Designing a minibinder for a bacterial TlpA family protein disulfide reductase

The binder covers a patch of helices and loops on its target, a bacterial TlpA family protein disulfide reductase. The helices present proline and aromatic side chains among charged and polar ones, while a loop near the end of the chain offers exposed backbone and acidic groups.

The target sequence is: MPLNVGERSKDFKLLDWQGKTLSTGDERVHRLFVFYKTTCPTCQLALPFLEELYKLYGEAVPIWGIAQDRAEDVEKFIQRYGLSFPQLIDYPNYEVSLSYSVDVVPTIYLVDPDMKVEFVSQSFVKSEFIRLIELLSQRAGKDFEDIFMGAEVPAFKPG

The starting binder, with 65 residues and three helices, is: QFEAEFRELMRESERGDPEAWRRLLRAFGEDYEREFGVTLADVPEDATQGAFIALYLRLRRRARQ

Backbone model:
Amino acid sequence: MPLNVGERSKDFKLLDWQGKTLSTGDERVHRLFVFYKTTCPTCQLALPFLEELYKLYGEAVPIWGIAQDRAEDVEKFIQRYGLSFPQLIDYPNYEVSLSYSVDVVPTIYLVDPDMKVEFVSQSFVKSEFIRLIELLSQRAGKDFEDIFMGAEVPAFKPG
Amino acid sequence: QFEAEFRELMRESERGDPEAWRRLLRAFGEDYEREFGVTLADVPEDATQGAFIALYLRLRRRARQ
């Protein structure tokens, strides 16, 4: 079971795929985390849409990918899907994934500046993703955009 | 035109037709390689759906700007 809305998540620090250190403690903002594996088909569906959300709202609400893969696998994944937001490496210990009780990928968290969970979604559930867009647009002070218009996606895809 | 063709092929792929991903690969492969700098032959078969969704979203974003 993932963390519930209202629970306080732990601060963490990881290296990104290029060896740069990123820390939740560097900035107090709303932040979105997507926990994933590069070989997971549902992650491969979700991450391109998260890239679109990053382009729309990422300046106001940073998005971090938390990968359960080696940096070289993540590099190929980045290129394959055209990802431009930070991709952090939780391999091989999965310390952050365990701290966030991630047992299904993808798992998406939105946390507030105090690291309190505001949103959580496991697998791909279209209605939950739409709710996420609503939250991101509100936090960014920008209009809601239905990023699924013209892209046929299933209502649900298990992780 | 682009959206309609992409949407139709995506719809076919959701129905589980294994040929749908091959058709999508052939129809938009040159666009994909140009946009992402990745040789299409190097994209695993199970990654093609996500790859062409990514292509669609990028091209759609450009068309709206």
């Amino acid at each position: 079971m993932p963390l519930n809305v209202g629970e306080r998540s732990k601060d963490f620090k990881l290296l990104d795929w290029q060896g740069k250190t990123l820390s939740t403690g560097d900035e107090r903002v709303h932040r979105l985390f997507v926990f994933y594996k590069t070989t997971c088909p549902t992650c491969q569906l979700a991450l391109p849409f998260l890239e679109e959300l990053y382009k729309l709202y990422g300046e106001a609400v940073p998005i971090w990918g938390i990968a359960q893969d080696r940096a070289e696998d993540v590099e190929k994944f980045i290129q394959r899907y055209g990802l431009s937001f930070p991709q952090l490496i939780d391999y091989p210990n999965y310390e952050v994934s365990l701290s966030y009780s991630v047992d299904v990928v993808p798992t998406i968290y939105l946390v507030d500046p105090d690291m309190k969970v505001e949103f959580v979604s496991q697998s791909f559930v279209k209605s939950e993703f739409i709710r996420l867009i609503e939250l991101l647009s509100q936090r960014a002070g920008k209009d809601f955009e239905d990023i699924f218009m013209g892209a046929e996606v299933p209502a649900f895809k298990p992780g | 035109q682009f959206e309609a063709e992409f949407r139709e092929l995506m719809r076919e792929s959701e129905r589980g037709d294994p040929e749908a991903w091959r058709r999508l690969l052939r129809a938009f492969g040159e666009d994909y390689e140009r946009e992402f700098g990745v040789t299409l032959a190097d994209v695993p078969e199970d990654a093609t759906q996500g790859a062409f969704i990514a292509l669609y979203l990028r091209l759609r974003r450009r068309a709206r700007q």

Every structure and every effect on binding described here comes from computation, with no experiment behind it. Each design is made from the best design so far and compared with it, and edits always refer to the binder.

Design 1. What do D46N and R60Q do together? The binder's loop residue Asp46 grazes target Gln44, while Arg60, in its third helix, hydrogen-bonds to the backbone of target Ile147 and Met149. Prediction: the pair is severely damaging, and no reliable bound arrangement emerges. The shorter glutamine may fail to reach that backbone, although its effect cannot be separated from that of D46N.

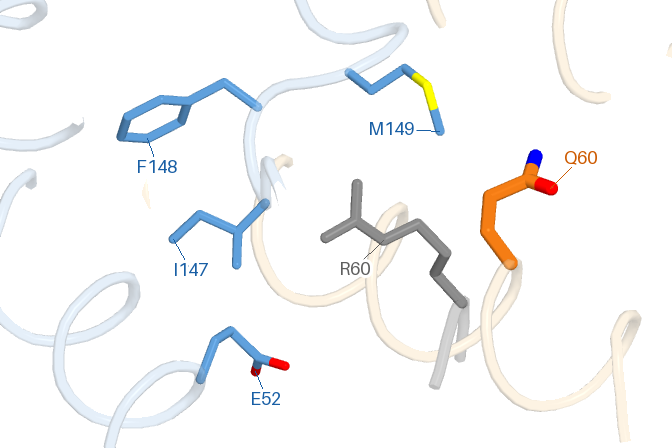
R60Q near target Glu52, Ile147 and Met149, with the old side chain gray, the new one orange and target residues blue. These views use one predicted model apiece and draw its polar contacts as dashes; the text counts only contacts that most of the models share.

Design 2. How does the binder fare with R7Q and A51L? Its Arg7, in the first helix, rests against target Gly150, and its Ala51, in the third, only just reaches target Arg80 and Tyr81. Prediction: the edits improve binding, making this the best design so far. Binder Gln7 keeps the glycine contact, and Leu51 now nestles against target Arg80 and Tyr81. Binder Phe36 and Val38 also gain contact with target Arg80, as does binder Thr48 with target Pro41. Leucine plausibly fills space that alanine leaves empty, but the credit belongs to the pair, and both are carried forward.

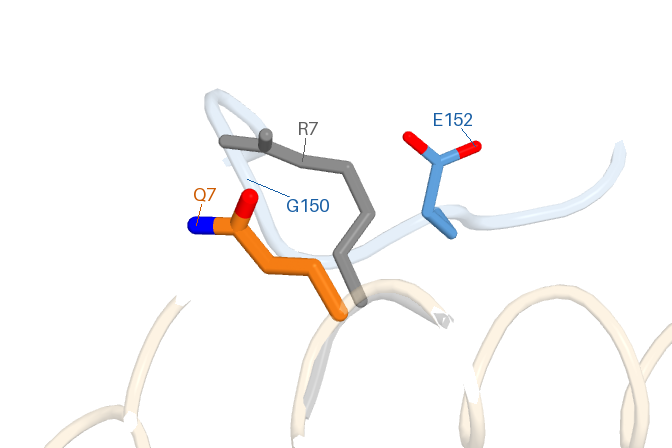
R7Q beside target Gly150 and Glu152.

Design 3. What follows from L51K and R61Y, both in the third helix? Binder Leu51 lies against target Arg80 and Tyr81, and binder Arg61 forms a salt bridge with target Glu52 while touching target Lys55. Prediction: binding is greatly impaired, and the binder cannot be placed with confidence. Lysine may be repelled by the target's arginine, and tyrosine has no positive charge to sustain the bridge.

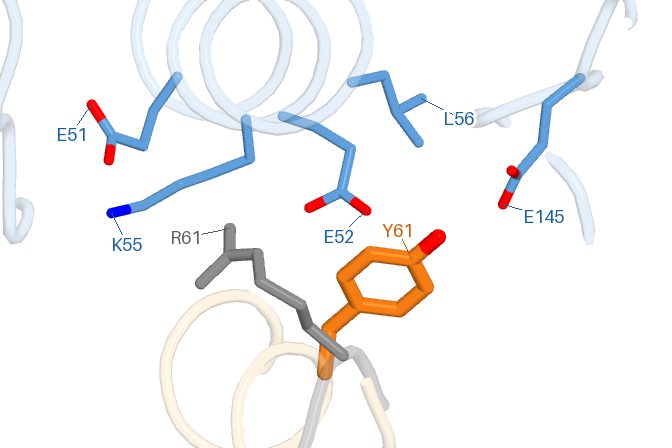
R61Y laid onto the earlier design's pose, near target Glu51, Glu52 and Lys55.

Design 4. What is the effect of E14R and R58S? Glu14, in the binder's first helix, contacts target Pro154, and Arg58, in its third, brushes target Gly82. Prediction: the combination is very damaging, leaving no dependable model of the complex. These modest contacts do not explain so large a loss, though the charge reversal at position 14 might contribute.

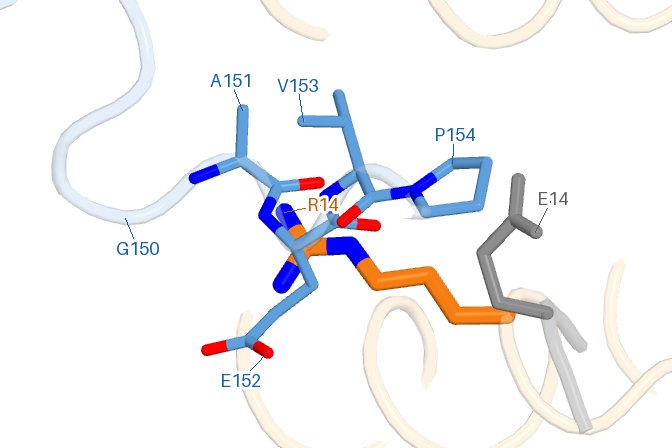
E14R overlaid on the earlier pose, beside the target stretch from Gly150 to Pro154.

Design 5. How do R11Y and V38Q affect the interface? Arg11, in the binder's first helix, makes a salt bridge with target Glu152, and its loop residue Val38 leans on target Gln79 and Arg80. Prediction: they strongly impair binding, and the binder's position becomes uncertain. One edit removes a charge partner and the other makes a nonpolar contact polar, so either could be responsible.

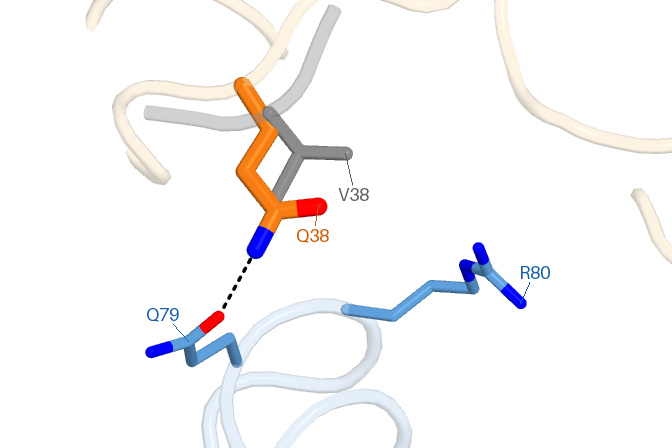
V38Q next to target Gln79 and Arg80.

Design 6. What happens with P44Q and R58D? The binder's loop residue Pro44 sits against target Arg80, while its Arg58 has only a glancing contact with target Gly82. Prediction: this pair is highly damaging, with no convincing fit to the target. Proline restricts backbone motion, so replacing it may loosen the loop. Aspartate also reverses the charge at position 58 and generally suits a helix less well than arginine.

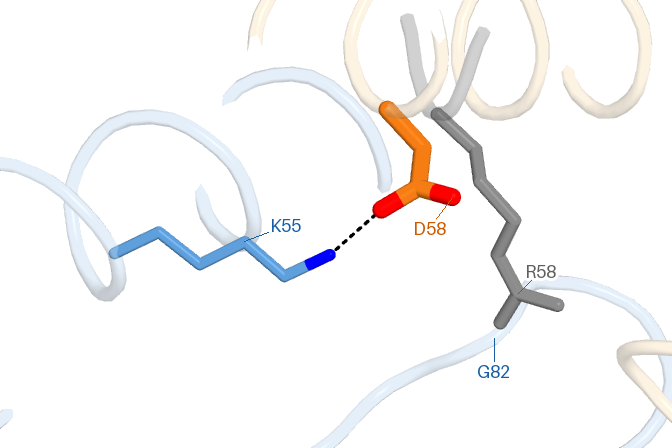
R58D with target Lys55 and Gly82.

Design 7. What comes of A54S and L57R in the third helix? Binder Ala54 touches target Pro48 and Tyr81, and binder Leu57 covers target Pro48 and Phe49. Prediction: binding is severely impaired, and no trustworthy complex is found. These target rings make a largely nonpolar surface, which probably offers little to repay the cost of stripping water from a hydroxyl or a charged group.

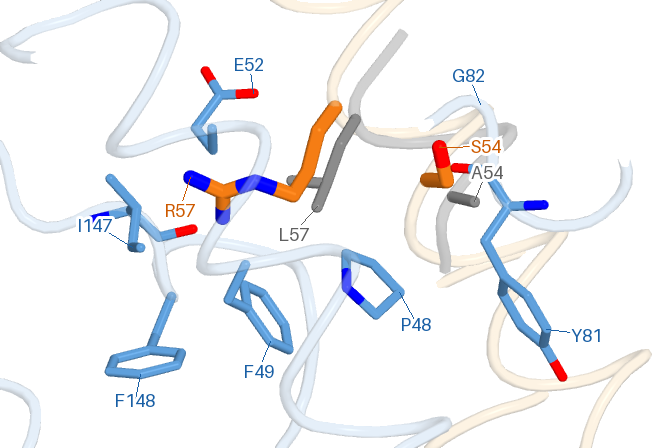
A54S and L57R laid onto the earlier pose, among target Pro48, Phe49, Glu52 and Tyr81.

Design 8. Where do M10L and I53A lead? Met10, in the binder's first helix, has no consistent contact with the target, whereas Ile53, in its third, presses against target Phe49. Prediction: together they are very damaging, and the bound geometry is unresolved. Alanine may be too small to cover the aromatic ring, although this design alone cannot separate the two edits.

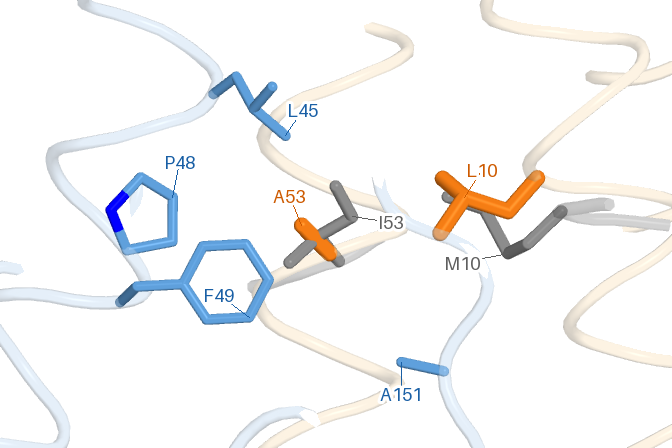
I53A and M10L near target Leu45, Pro48, Phe49 and Ala151.

Design 9. What do E14Q and P44D bring? Binder Glu14 lies against target Pro154, and binder Pro44 against target Arg80. Prediction: they impair binding by a wide margin, with no credible placement of the binder. Aspartate could in principle pair with the target's arginine, but the shape that proline gives the loop may matter more than an added charge.

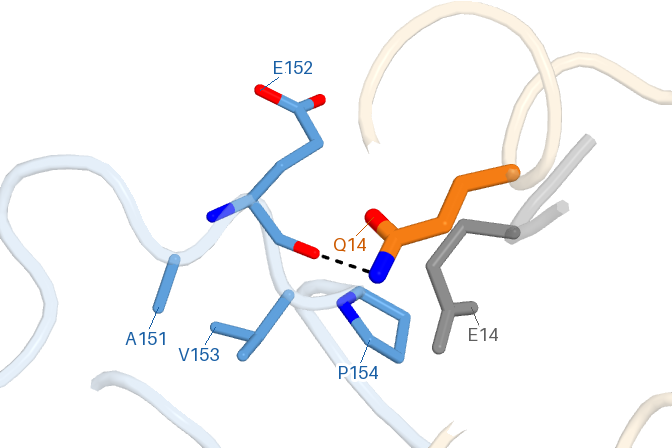
E14Q alongside target Ala151, Glu152, Val153 and Pro154.

Design 10. How does the loop before the third helix respond to P44T and D46A? Binder Pro44 contacts target Arg80, and binder Asp46 skims target Gln44. Prediction: the edits are severely damaging, and the complex cannot be modelled reliably. Glutamine, aspartate and threonine at binder position 44 all accompany large losses, which suggests a structural role for proline, though each comes with a second edit.

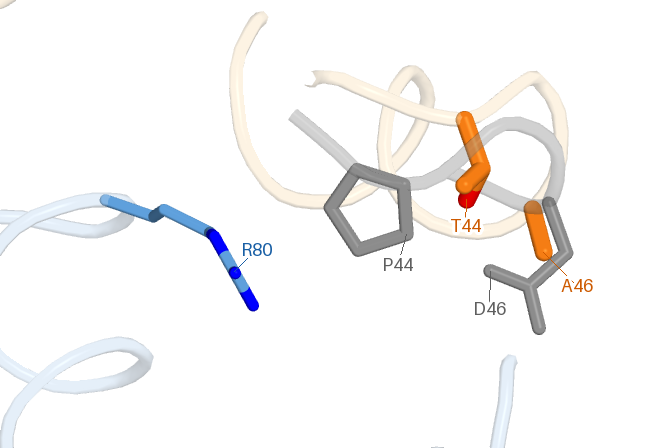
P44T and D46A overlaid on the earlier pose, near target Arg80.

Design 11. What is the result of F36T and Y56T? Phe36, in the binder's second helix, spans target Arg80, Tyr81 and Gly82, while Tyr56, in its third, lies over target Gly150. Prediction: binding is greatly impaired, with no clear docking position. Broad aromatic rings can cover the backbone exposed at a glycine, and a short, branched threonine probably cannot do the same job.

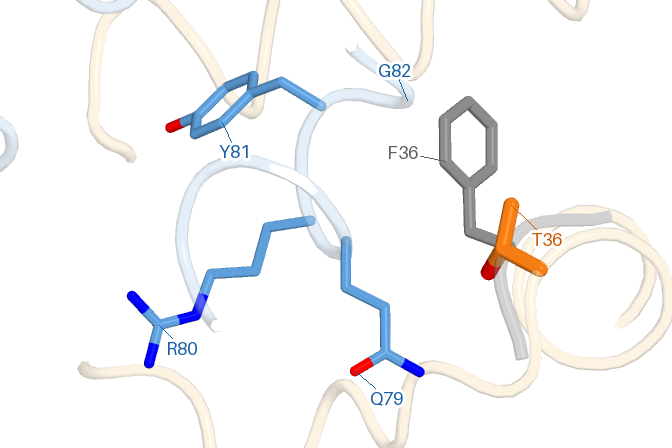
F36T laid onto the earlier pose, beside target Gln79, Arg80, Tyr81 and Gly82.

Design 12. What about L51F and R61K? Binder Leu51 meets target Arg80 and Tyr81, and binder Arg61 pairs with target Glu52 and touches target Lys55. Prediction: the pair is highly damaging, and no secure arrangement is found. Keeping one position nonpolar and the other positive is apparently not enough. The rigid ring may fit poorly, or lysine may not reproduce arginine's hydrogen-bonding geometry.

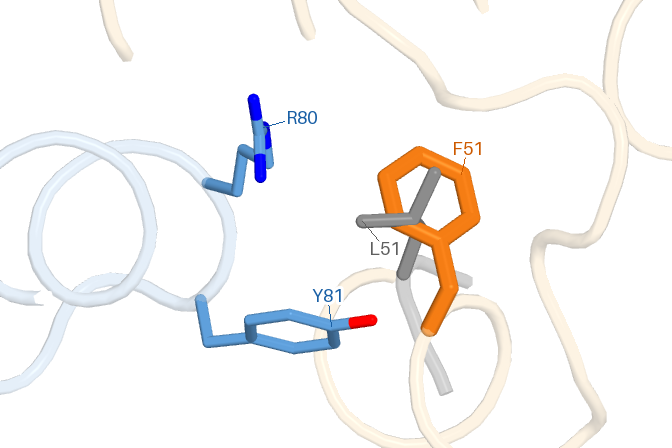
L51F overlaid on the earlier pose, next to target Arg80 and Tyr81.

Design 13. How do T48Q and L51W play out? The binder's loop residue Thr48 touches target Pro41 and hydrogen-bonds to target Gln44, while its Leu51 rests on target Arg80 and Tyr81. Prediction: they strongly impair binding, leaving the binder's placement in doubt. Tryptophan may be too bulky for the space leucine occupies, and glutamine's extra length could misplace the hydrogen bond.

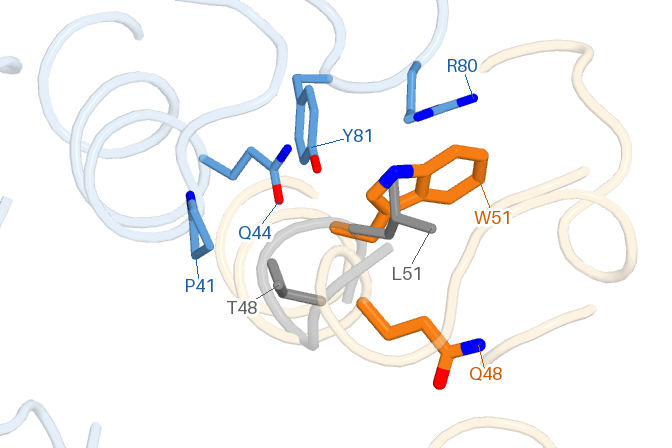
T48Q and L51W with target Pro41, Gln44, Arg80 and Tyr81.

Design 14. What changes with L57I and R61H? Binder Leu57 contacts target Pro48 and Phe49, and binder Arg61 bridges to target Glu52 beside target Lys55. Prediction: the combination is very damaging and yields no reliable complex. Isoleucine branches closer to the backbone, which may spoil the fit, while histidine is short and mostly uncharged, so it is unlikely to preserve the salt bridge.

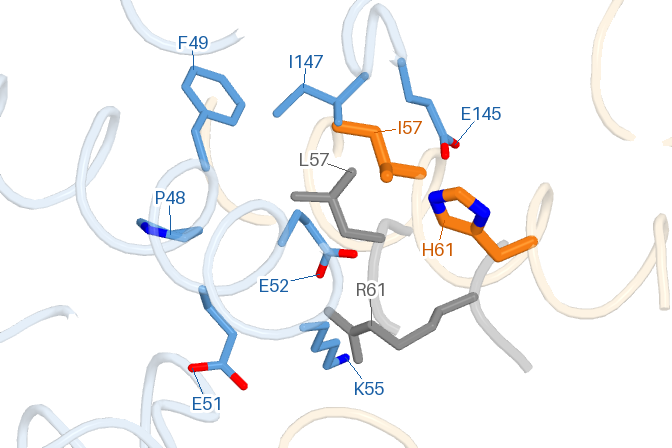
L57I and R61H near target Pro48, Phe49, Glu52 and Lys55.

Design 15. What effect do T48N and R58H have? Binder Thr48 engages target Pro41 and Gln44, and binder Arg58 lightly touches target Gly82. Prediction: binding is severely impaired, with no well-defined bound position. The contacts offer no clear explanation. Every replacement of binder Arg58 accompanies a large loss, so it may support the binder's fold or charge balance, but it is never edited alone.

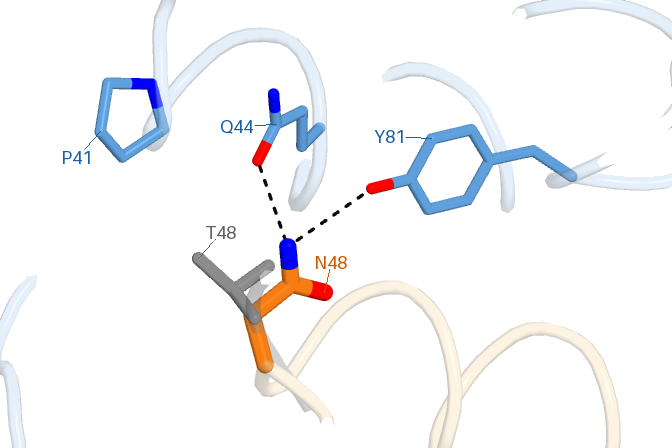
T48N beside target Pro41, Gln44 and Tyr81.

Design 16. How does the binder respond to T48Y and L51G? Its Thr48 contacts target Pro41 and Gln44, and its Leu51 sits against target Arg80 and Tyr81. Prediction: the edits are damaging, though less so than in the other losses. Binder Tyr48 finds no lasting partner, and Gly51 hardly reaches the residues that leucine covers. Binder Phe36 and Val38 lose contact with target Arg80, although binder Val43 gains it and the backbone of binder Ala47 hydrogen-bonds to target Tyr81. Thinner packing around the target's arginine is a plausible cause. Design 2 remains the best design so far.

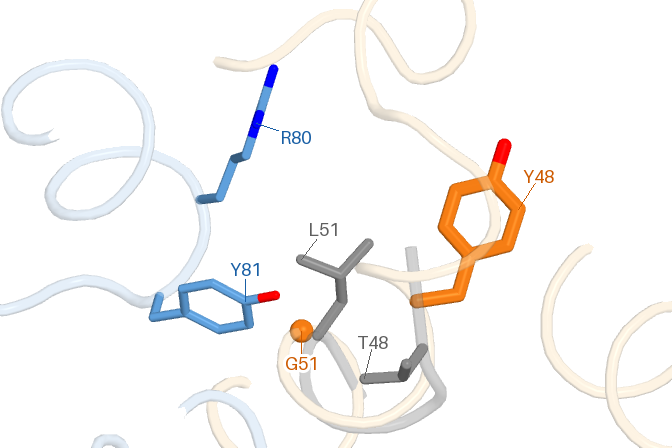
T48Y and L51G near target Arg80 and Tyr81, with the old binder laid onto the new pose.

Design 17. What happens when M10L and E14Q are paired in the first helix? Binder Met10 makes no persistent target contact, and binder Glu14 rests against target Pro154. Prediction: the pair is advantageous, and both edits join the best design so far. Binder Leu10 grazes target Gly150, and binder Gln14 brushes target Leu45, Glu152 and Pro154. Elsewhere, binder Arg15 gains a salt bridge with target Glu152, and binder Val43 replaces Pro44 against target Arg80. The backbone of binder Asp46 now hydrogen-bonds to target Gln44, while binder Thr48 loses its contacts. Removing a negative charge near target Glu152 may help, though neither edit is isolated. The result also casts suspicion on I53A and P44D in designs 8 and 9.

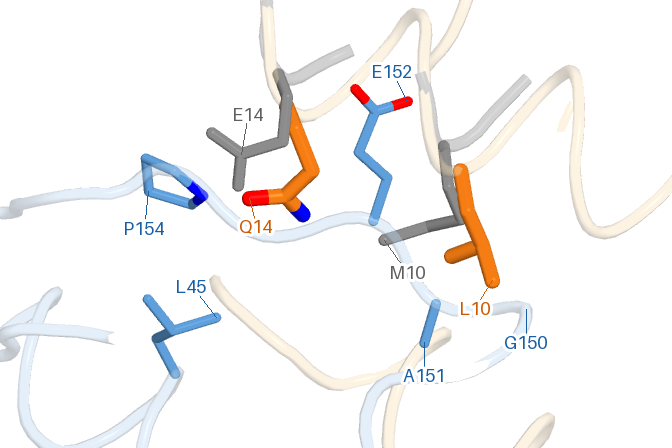
M10L and E14Q near target Leu45, Gly150, Glu152 and Pro154.

Design 18. What do G37E and L57E do? The binder's loop residue Gly37 hydrogen-bonds through its backbone to target Gln79, and its Leu57 touches target Pro48, Phe49 and Glu52. Prediction: they greatly impair binding, and no dependable complex emerges. Glutamate at position 57 would put a negative charge against nonpolar rings and beside another glutamate, a likely mismatch. Losing glycine may also strain the loop.

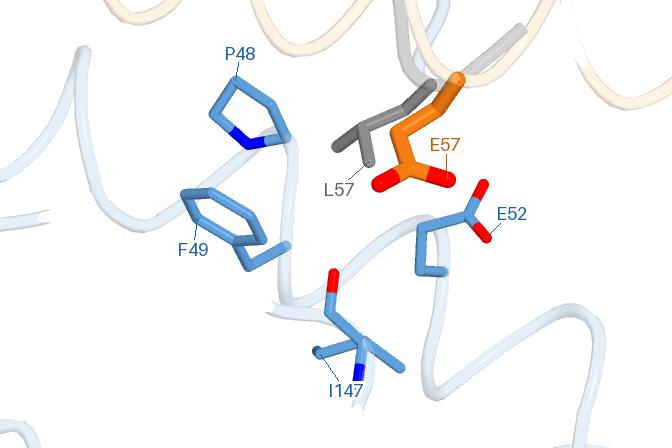
L57E laid onto the earlier pose, among target Pro48, Phe49, Glu52 and Ile147.

The best design overall is design 17, which carries R7Q, M10L, E14Q and A51L. Together, these edits are predicted to improve binding greatly over the start, and the interface is modelled with confidence.

Its sequence is: QFEAEFQELLRESQRGDPEAWRRLLRAFGEDYEREFGVTLADVPEDATQGLFIALYLRLRRRARQ

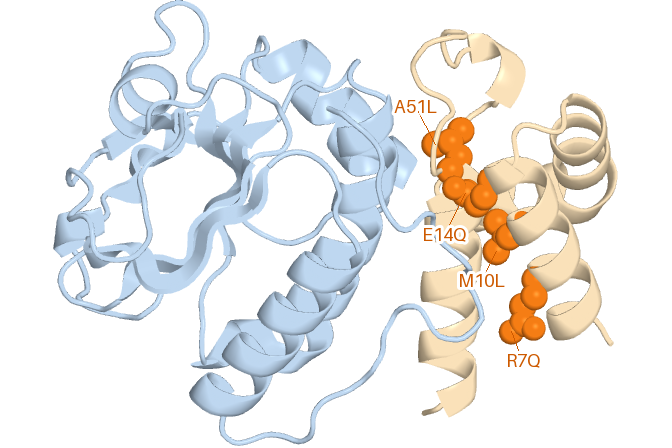
The final complex, with the target pale blue, the binder pale orange and side chains that differ from the start shown as orange spheres.

What does this target want from a binder? The predictions favor a closely fitted nonpolar face on the third helix, where binder Leu51, Ile53, Ala54 and Leu57 cover target Pro48, Phe49, Arg80 and Tyr81. Aromatic rings at binder positions 36 and 56 lie over target Gly82 and Gly150, respectively, and valines at 38 and 43 add packing around target Arg80. The binder's loops supply backbone hydrogen bonds to target Gln44, Gln79 and Tyr81, perhaps helped by the shape that its Gly37 and Pro44 allow.

Around that core, the predictions favor arginines facing the target's acidic groups. Binder Arg11 and Arg15 pair with target Glu152, binder Arg60 and Arg61 with target Glu52, and binder Arg64 with target Glu145. Binder Arg60 also holds the backbone of target Ile147 and Met149. In the first helix, the favored combination has neutral glutamines at 7 and 14 and leucine at 10.

The predictions argue against putting charge on the nonpolar face, shrinking its side chains, using an aromatic ring at binder position 51, or replacing the binder's Pro44, Arg58 or salt-bridging arginines. Because every design changes two residues at once, these preferences are firmer for the combinations tried than for any single edit.